# Nanobody mutants against a PPM-type phosphatase domain-containing protein

The target is a PPM-type phosphatase domain-containing protein from the Patescibacteria group.

Target sequence: MIKTEEILIKAPRNKNTICDIFLYEPGNIEETSLGSLYMVAEITSDEDSLHIINLLSSIIKREYYSLPHRGPIESLEAGLKKANQTLSEIASQGNLNWLGKIHFICAAINKEKDLFLTQTGSAQAWLCREGQMVNITKKMVPPAAKPHPAKTFQSVVSGTIGPTDKIIFGTPAIFEFFSLPGLKQIFSLPKTTMIADQINKILREEKKLPTLGALLRYNVKMCKKFNILLEKQKREHWLSLLFFYTLKTICYKPI

Starting nanobody, numbered sequentially rather than by an antibody scheme: QVQLVESGGGSVQAGGSLRLSCAASGQTVFIDAMGWFRQAPGKEREGVAALNWIRGKTYYADSVKGRFTVSLDNAKNTVYLQMNSLKPEDTALYYCAAVDKTPKDYLDPKEYDYWGQGTQVTVSA

Predicted complex (target, then binder):
Amino acid sequence: MIKTEEILIKAPRNKNTICDIFLYEPGNIEETSLGSLYMVAEITSDEDSLHIINLLSSIIKREYYSLPHRGPIESLEAGLKKANQTLSEIASQGNLNWLGKIHFICAAINKEKDLFLTQTGSAQAWLCREGQMVNITKKMVPPAAKPHPAKTFQSVVSGTIGPTDKIIFGTPAIFEFFSLPGLKQIFSLPKTTMIADQINKILREEKKLPTLGALLRYNVKMCKKFNILLEKQKREHWLSLLFFYTLKTICYKPI
Amino acid sequence: QVQLVESGGGSVQAGGSLRLSCAASGQTVFIDAMGWFRQAPGKEREGVAALNWIRGKTYYADSVKGRFTVSLDNAKNTVYLQMNSLKPEDTALYYCAAVDKTPKDYLDPKEYDYWGQGTQVTVSA
């Protein structure tokens, strides 16, 4: 069973910062092969530009699901191209206040557990696999490049998610708040439900949190009685899949 | 229970460098902070450098600021103390310590519950 946990802090003193999380599911049977969309976004700008992350999420979602027989990577690329065009149009009308101030991560995950992911700004995605933390967005952050109004989303990474994989998508502030060893310790907790509870506990103890957003995605173990019968079948399948899963299954593709 | 094992101690001339390591194993407790402490003969144990394990923030005694650096190695579950520009006054038995709650003072030995055996650092004139 797949579970997601949302972490969203809206700090009153960060009045010029908006952060939000967007989850979209297939709307009909034809869209089922496209799977779900997972988005975490943040913008710090003037009041007139704060709506941009909501606009981008709607544009990407609409285009992603518009042609259900189109594959997930092509559908994501189409959504990102429309997002880039919309931002370029806003810039041509004289509004550049958003430029370089968007932190946005968007992932599509289909029923076959294929992952297609893009990011802009300093938003990150980390995968925990067999006790190892991997930054799956590492190669997507270009070195010190100047922001360009037509090139907000520039690349897609793809890969395959294993049955024990745990993923965190987040805005910059959550990865500044938690150290990598801290996240690794949290993700190593014996029960996956404890991971979200521990993160929330640590955040509640902090008096001066910034605005931040994160989305956790992981598998939940099945119940004990039902687990006995399915576990025999799934263990044989999962053992086969585990032999094929590597860190090198994550692929980078420029848009 | 967590077990802490220090390594990297030894003898060095003044102005030299050493890197201490602290490996944590048997982690059945959730670690909030780790620190380096030292005790010279006839003196009380004192805080040298510490970090918040969860947040990654670092803390240093005034006597070592700019010379010592504490860091984490996520892959090895290890904390390091890089000691540069060593002085004879840095000669001591160096201990690694950990605690499963947020310290009020990260450099106070009384805040820490789990301790290593120590590693000797000797700095000759």

All structures and binding effects described here are computed, and experiments would be needed to confirm them.

## Mutant 1: Ile31 to Tyr and Gly56 to Ala

The main point about Ile31 to Tyr in CDR1 with Gly56 to Ala in CDR2 is that the pair greatly weakens the predicted interaction. In the starting design, which remains the baseline, the binder's Ile31 hydrogen-bonds through its backbone to target Gln185, and Gly56 grazes target Ser179. Both swaps add bulk, but the mutant has no reliable modelled pose to show whether either is poorly accommodated.

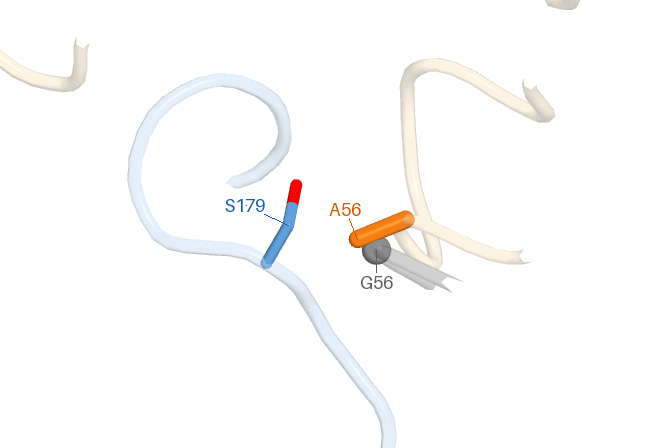
Gly56 to Ala beside target Ser179, with the old side chain gray, the new one orange and target residues blue, as in all close-ups. Here and below, any dashes link polar atoms that lie close in one sampled model; the discussion ignores those that don't recur across predictions.

## Mutant 2: Val29 to Leu and Ile31 to Met

Swap Val29 to Leu and Ile31 to Met, both in CDR1, and the nanobody ends up a much weaker predicted binder. Val29 only brushes target Gln185 in the baseline, and Ile31 bonds to it through the backbone. The mutant cannot be placed with confidence. Both swaps remove β-branching, which might alter the loop shape that presents this backbone.

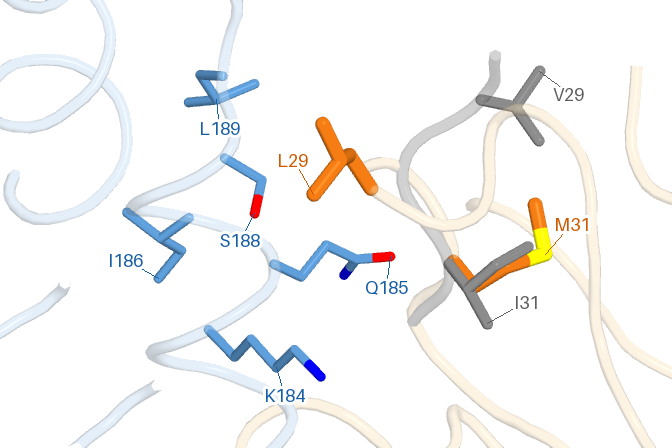
Val29 to Leu and Ile31 to Met, overlaid on the baseline pose near target Gln185, Ile186 and Leu189.

## Mutant 3: Phe30 to Tyr and Ile31 to Val

Phe30 to Tyr with Ile31 to Val, within CDR1, has a roughly neutral influence on predicted binding, so the baseline stands. Phe30 rests against target Gln185, Ile186 and Gln198. Tyr30 trades Ile186 for Leu189 and adds a hydrogen bond to Gln198, while Val31, still β-branched, keeps the backbone bond to Gln185. These conservative swaps appear to preserve the fit.

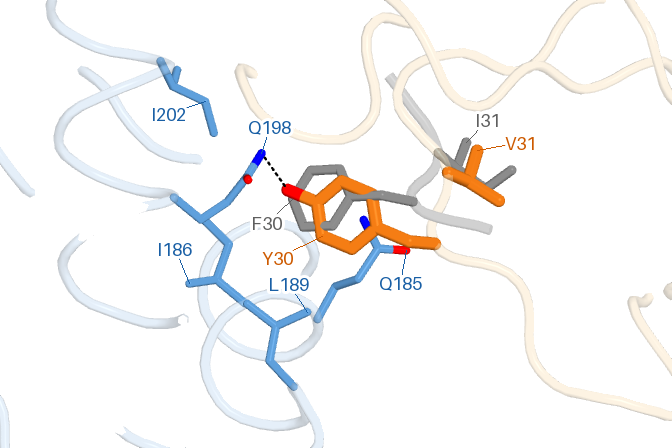
Phe30 to Tyr and Ile31 to Val with target Gln185, Ile186, Leu189 and Gln198.

## Mutant 4: Phe30 to Asn and Ile31 to Gln

Phe30 to Asn with Ile31 to Gln is predicted to be strongly unfavorable. Polar amides replace two hydrophobic CDR1 side chains, and no dependable pose emerges. Asn probably covers the surface around target Ile186 less well than the phenyl ring, although Gln31 may share responsibility.

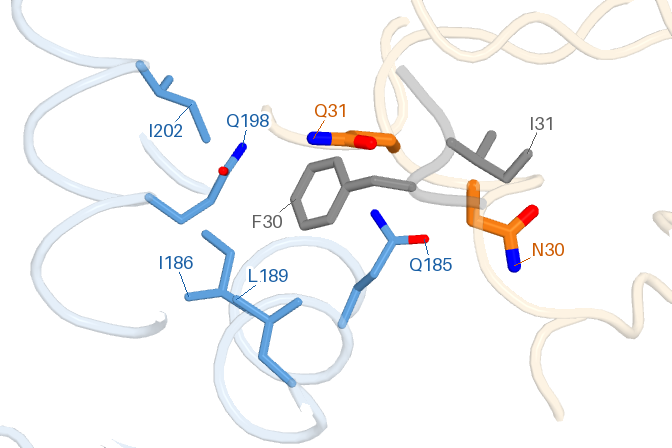
Phe30 to Asn and Ile31 to Gln, overlaid on the baseline pose near target Gln185, Ile186 and Gln198.

## Mutant 5: Trp53 to Arg and Ile54 to Phe

What matters about Trp53 to Arg with Ile54 to Phe is that they sharply weaken the modelled interaction. In the baseline, both CDR2 residues hydrogen-bond through their backbones to target Ser179. Trp53 also lies against target Pro181, and Ile54 against Phe178 and Ile202. The mutant's placement is uncertain, but losing the indole or crowding the Ile54 site could each disturb this arrangement.

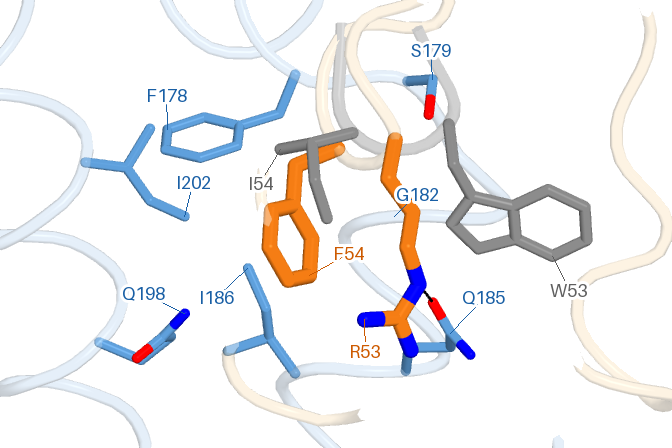
Trp53 to Arg and Ile54 to Phe with target Phe178, Ser179 and Ile202.

## Mutant 6: Phe30 to Gln and Arg55 to Trp

Introduce Phe30 to Gln in CDR1 and Arg55 to Trp in CDR2, and the nanobody is expected to bind far more weakly. Arg55 lies against target Phe177, hydrogen-bonds to its backbone and forms a salt bridge with target Glu206. Trp cannot supply that charge, and Gln again makes position 30 polar. With no trustworthy pose, either explanation remains tentative.

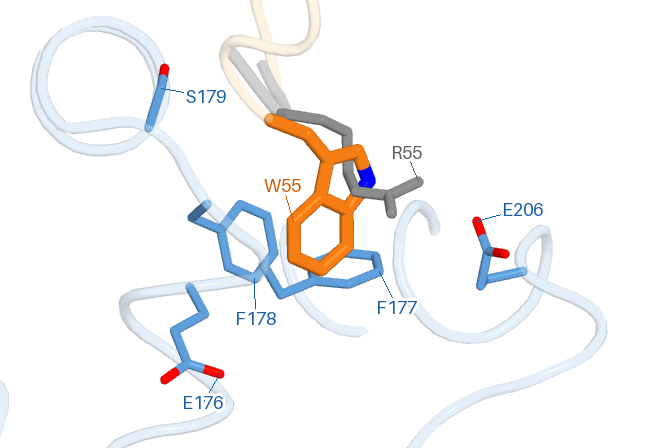
Arg55 to Trp, overlaid on the baseline pose near target Phe177 and Glu206.

## Mutant 7: Phe30 to Ile and Asp32 to Tyr

Phe30 to Ile with Asp32 to Tyr, within CDR1, strongly favors predicted binding, and both enter the baseline. Ile30 keeps target Gln185 and Ile186 and reaches Leu189 in place of Gln198. Asp32 has no stable partner, whereas Tyr32 leans on target Ile202. Better coverage of these hydrophobic helix and loop residues plausibly contributes, though neither swap is tested alone.

Elsewhere, the binder's Trp53 gains a main-chain hydrogen bond with target Gly182 and packing against Gln185. Thr102 in CDR3 hydrogen-bonds to target Glu205, while framework Asn74 loses touch with target Leu180.

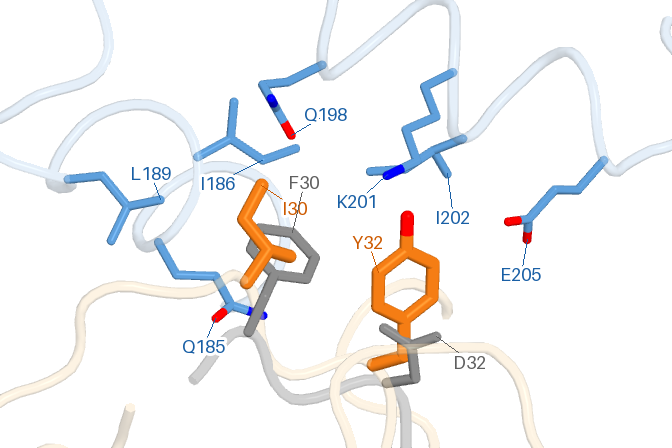
Phe30 to Ile and Asp32 to Tyr with target Gln185, Ile186, Leu189 and Ile202.

## Mutant 8: Ile30 to Thr and Arg55 to Leu

For Ile30 to Thr with Arg55 to Leu, the prediction is highly unfavorable, and the pose is unresolved. Thr offers less nonpolar surface to target Ile186 and Leu189. Leu can make neither the arginine's hydrogen bond to target Phe177 nor its salt bridge to Glu206. Either loss could matter.

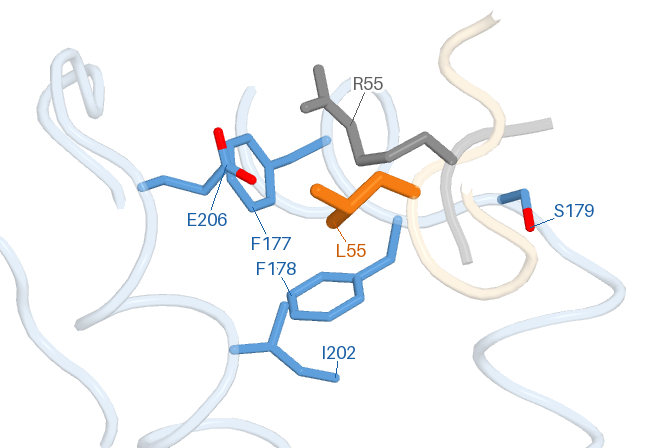
Arg55 to Leu near target Phe177 and Glu206.

## Mutant 9: Ile54 to Leu and Gly56 to Val

The thing to know about Ile54 to Leu with Gly56 to Val is that they greatly weaken predicted binding. Leu54 retains target Ile202 and the main-chain pairing with Ser179 and now touches Gly182, but loses Phe178 and the other hydrogen bond to Ser179. Val56 presses against Ser179. The backbone bonds from Trp53 to target Gly182 and from Asn74 to target Lys184 also disappear, suggesting that CDR2 is sensitive to side-chain shape as well as hydrophobicity.

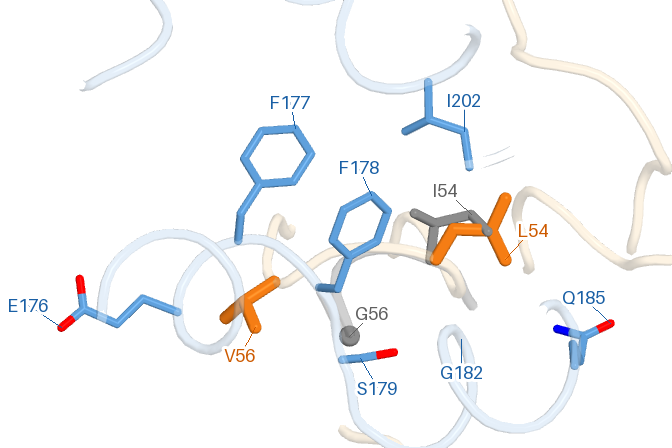
Ile54 to Leu and Gly56 to Val with target Phe178, Ser179, Gly182 and Ile202.

## Mutant 10: Gly56 to Leu and Thr102 to Asn

Swap Gly56 to Leu in CDR2 and Thr102 to Asn in CDR3, and the result is a stronger predicted binder that becomes the baseline. Leu56 covers target Ser179 and Pro181, where glycine has no side chain to offer. Asn102 only skims target Glu205, giving up the threonine's hydrogen bond, and Trp53 loses its bond to target Gly182. The added packing may outweigh these losses, but the swaps are not separated.

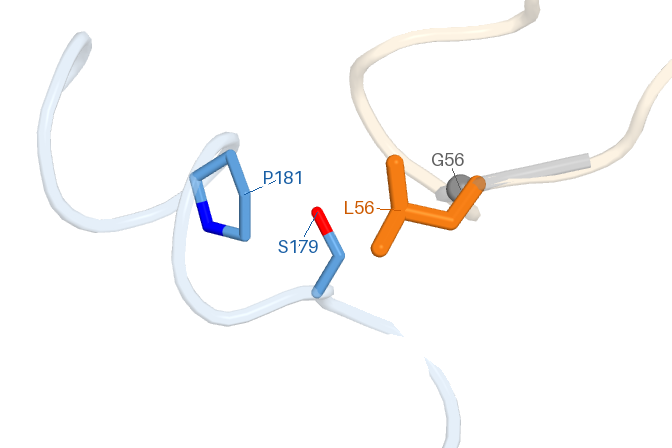
Gly56 to Leu with target Ser179 and Pro181.

## Mutant 11: Gln27 to Tyr and Leu56 to Val

Gln27 to Tyr in CDR1 with Leu56 to Val in CDR2 strongly disfavors modelled binding. Gln27 hydrogen-bonds to target Gln185, which Tyr27 hardly reaches, although Ile30 gains packing there. Val56 still meets target Ser179 and Pro181. The lost bond is a possible cause, but Val56 also occurs in mutant 9 and may itself suit the loop poorly.

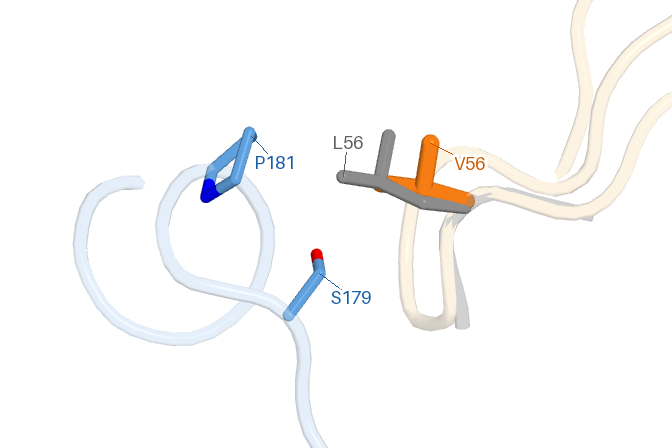
Leu56 to Val with target Ser179 and Pro181.

## Mutant 12: Ile31 to Val and Arg55 to Leu

Ile31 to Val with Arg55 to Leu is computed to be very unfavorable. Val31 keeps the backbone bond to target Gln185, as in the neutral mutant 3. Leu55 still touches target Phe177 but cannot hydrogen-bond to its backbone, making this swap the likelier cause. Arg55 has no salt bridge to target Glu206 in this baseline, so its value seems to extend beyond that pairing.

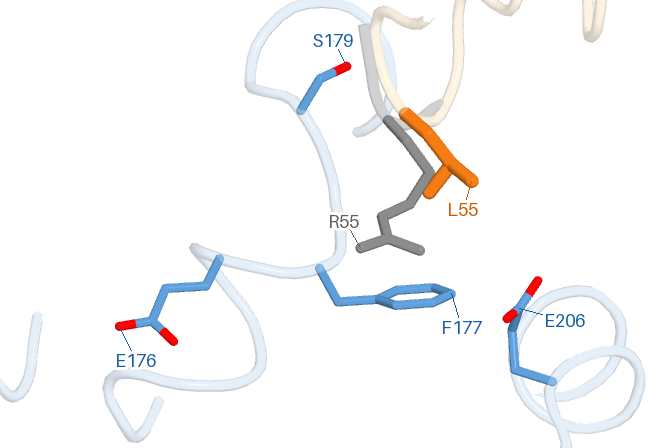
Arg55 to Leu with target Phe177 and Glu206.

## Mutant 13: Arg55 to His and Leu56 to Tyr

The point to note about Arg55 to His with Leu56 to Tyr is that they weaken the predicted interaction. His55 preserves the packing and hydrogen bond with target Phe177 and adds a bond to Glu206. Tyr56 keeps target Pro181 but loses Ser179. Tyr32 also bonds to target Glu206, and Ile30 gains packing against target Gln185. The contacts do not readily explain the decline, though keeping a hydrogen-bond donor at 55 may limit it.

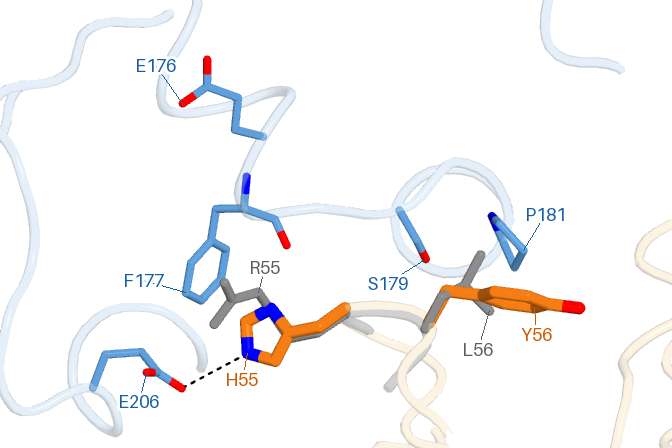
Arg55 to His and Leu56 to Tyr with target Phe177, Ser179, Pro181 and Glu206.

## Mutant 14: Lys101 to Arg and Leu107 to Phe

Put Lys101 to Arg and Leu107 to Phe into CDR3, and the nanobody is expected to bind more strongly, so both are carried forward. Lys101 makes only glancing contact with target Glu205, and Arg101, Leu107 and Phe107 have no persistent target partner. Contacts therefore do not account for the gain, which might reflect loop conformation.

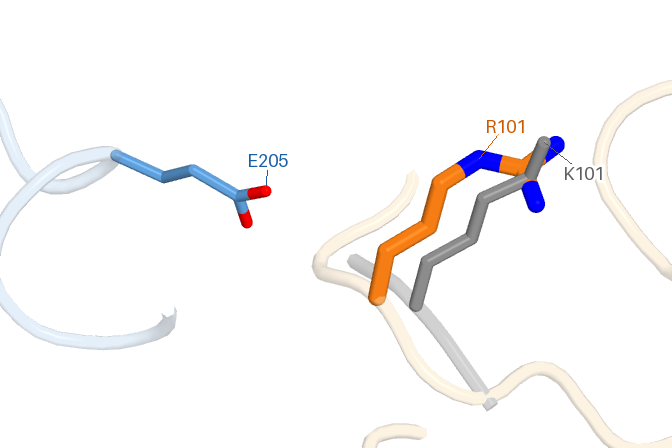
Lys101 to Arg near target Glu205.

## Mutant 15: Tyr32 to Ser and Leu56 to Gly

Tyr32 to Ser in CDR1 with Leu56 to Gly in CDR2 heavily disfavors predicted binding. Ser32 leaves target Ile202, while Gly56 gives up target Pro181 and merely brushes Ser179. Arg55 regains its salt bridge to target Glu206, which apparently cannot compensate for the lost packing.

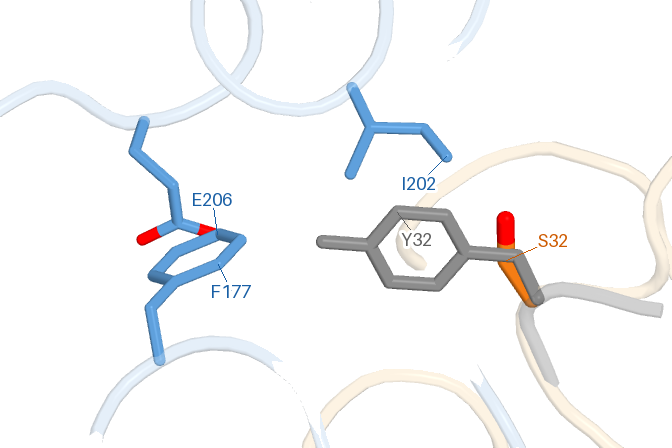
Tyr32 to Ser near target Phe177, Ile202 and Glu206.

## Mutant 16: Ile30 to Arg and Asn102 to Thr

Ile30 to Arg with Asn102 to Thr is predicted to be strongly unfavorable, and no credible pose is found. In this baseline, Ile30 sits among target Gln185, Ile186, Leu189 and Gln198, while Asn102 lightly touches target Glu205 and Glu206. Thr102 is tolerated in earlier baselines, so a long, charged side chain in the partly hydrophobic site at 30 is the more probable cause.

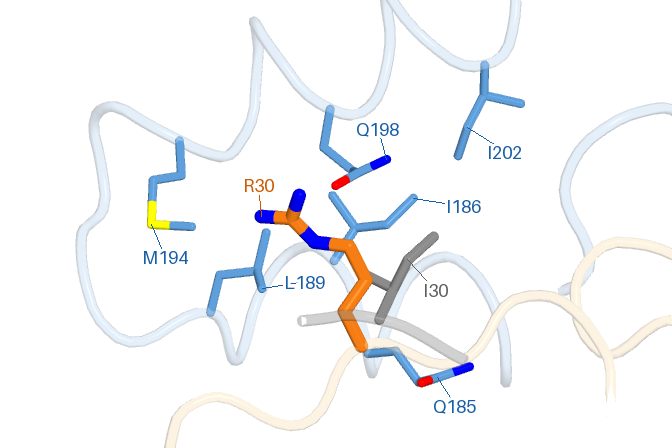
Ile30 to Arg, overlaid on the baseline pose near target Gln185, Ile186, Leu189 and Gln198.

## Mutant 17: Ile30 to Asn and Ile54 to Tyr

The key point about Ile30 to Asn with Ile54 to Tyr is that they greatly weaken the modelled interaction. The pose shifts, and Asn30 retains only a faint contact with target Gln185. Tyr54 keeps target Ser179 and Ile202 but leaves Phe178, reaching Gly182 and Ile186 and hydrogen-bonding to Gln185 and Gln198.

The binder's Val29 gains a backbone bond to target Gln185, and Arg55 a salt bridge to Glu206. However, Gln27 loses its bond to Gln185, Trp53 its packing against Pro181, and Arg55 its bond to Phe177. The new contacts seem to come at the expense of the original fit.

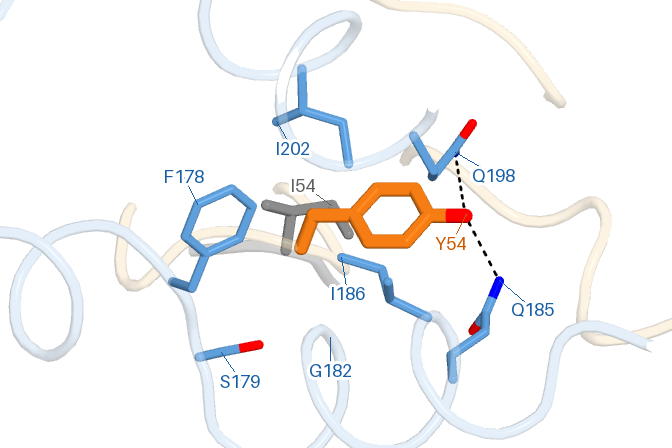
Ile54 to Tyr with target Phe178, Ser179, Gln185, Gln198 and Ile202.

## Final design

Mutant 14 is the best design, with a confidently modelled interface and far stronger predicted binding than the start. It carries Phe30 to Ile, Asp32 to Tyr, Gly56 to Leu, Lys101 to Arg, Thr102 to Asn and Leu107 to Phe.

Final sequence: QVQLVESGGGSVQAGGSLRLSCAASGQTVIIYAMGWFRQAPGKEREGVAALNWIRLKTYYADSVKGRFTVSLDNAKNTVYLQMNSLKPEDTALYYCAAVDRNPKDYFDPKEYDYWGQGTQVTVSA

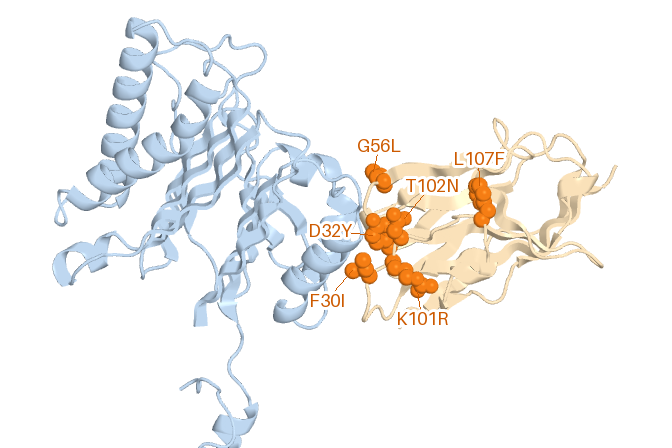
The final complex, with the target pale blue, the binder pale orange and side chains that differ from the start as orange spheres.

## What the predictions favor

In CDR1, the predictions favor a hydrophobic residue at 30, such as Ile, against target Ile186 and Leu189, and Tyr32 over target Ile202. Target Gln185 takes hydrogen bonds from Gln27 and from the backbone at 31, where β-branched Ile or Val appears suitable.

In CDR2, they favor Trp53 and Leu56 against target Pro181, Ile54 against Phe178 and Ile202, and intact backbone bonds to Ser179. Position 55 seems to need a donor for the backbone of target Phe177, preferably Arg. Framework Leu72 and Asn74 also meet Pro181, with Asn74 bonding to target Lys184. The CDR3 combination of Arg101, Asn102 and Phe107 is favored without a clear contact explanation.

Because every mutant pairs two swaps, individual preferences remain inferences. The predictions argue against small polar or charged residues at 30, replacing Ile54 or Arg55, shrinking residues 32 and 56, and trading hydrophobic packing for extra polar contacts.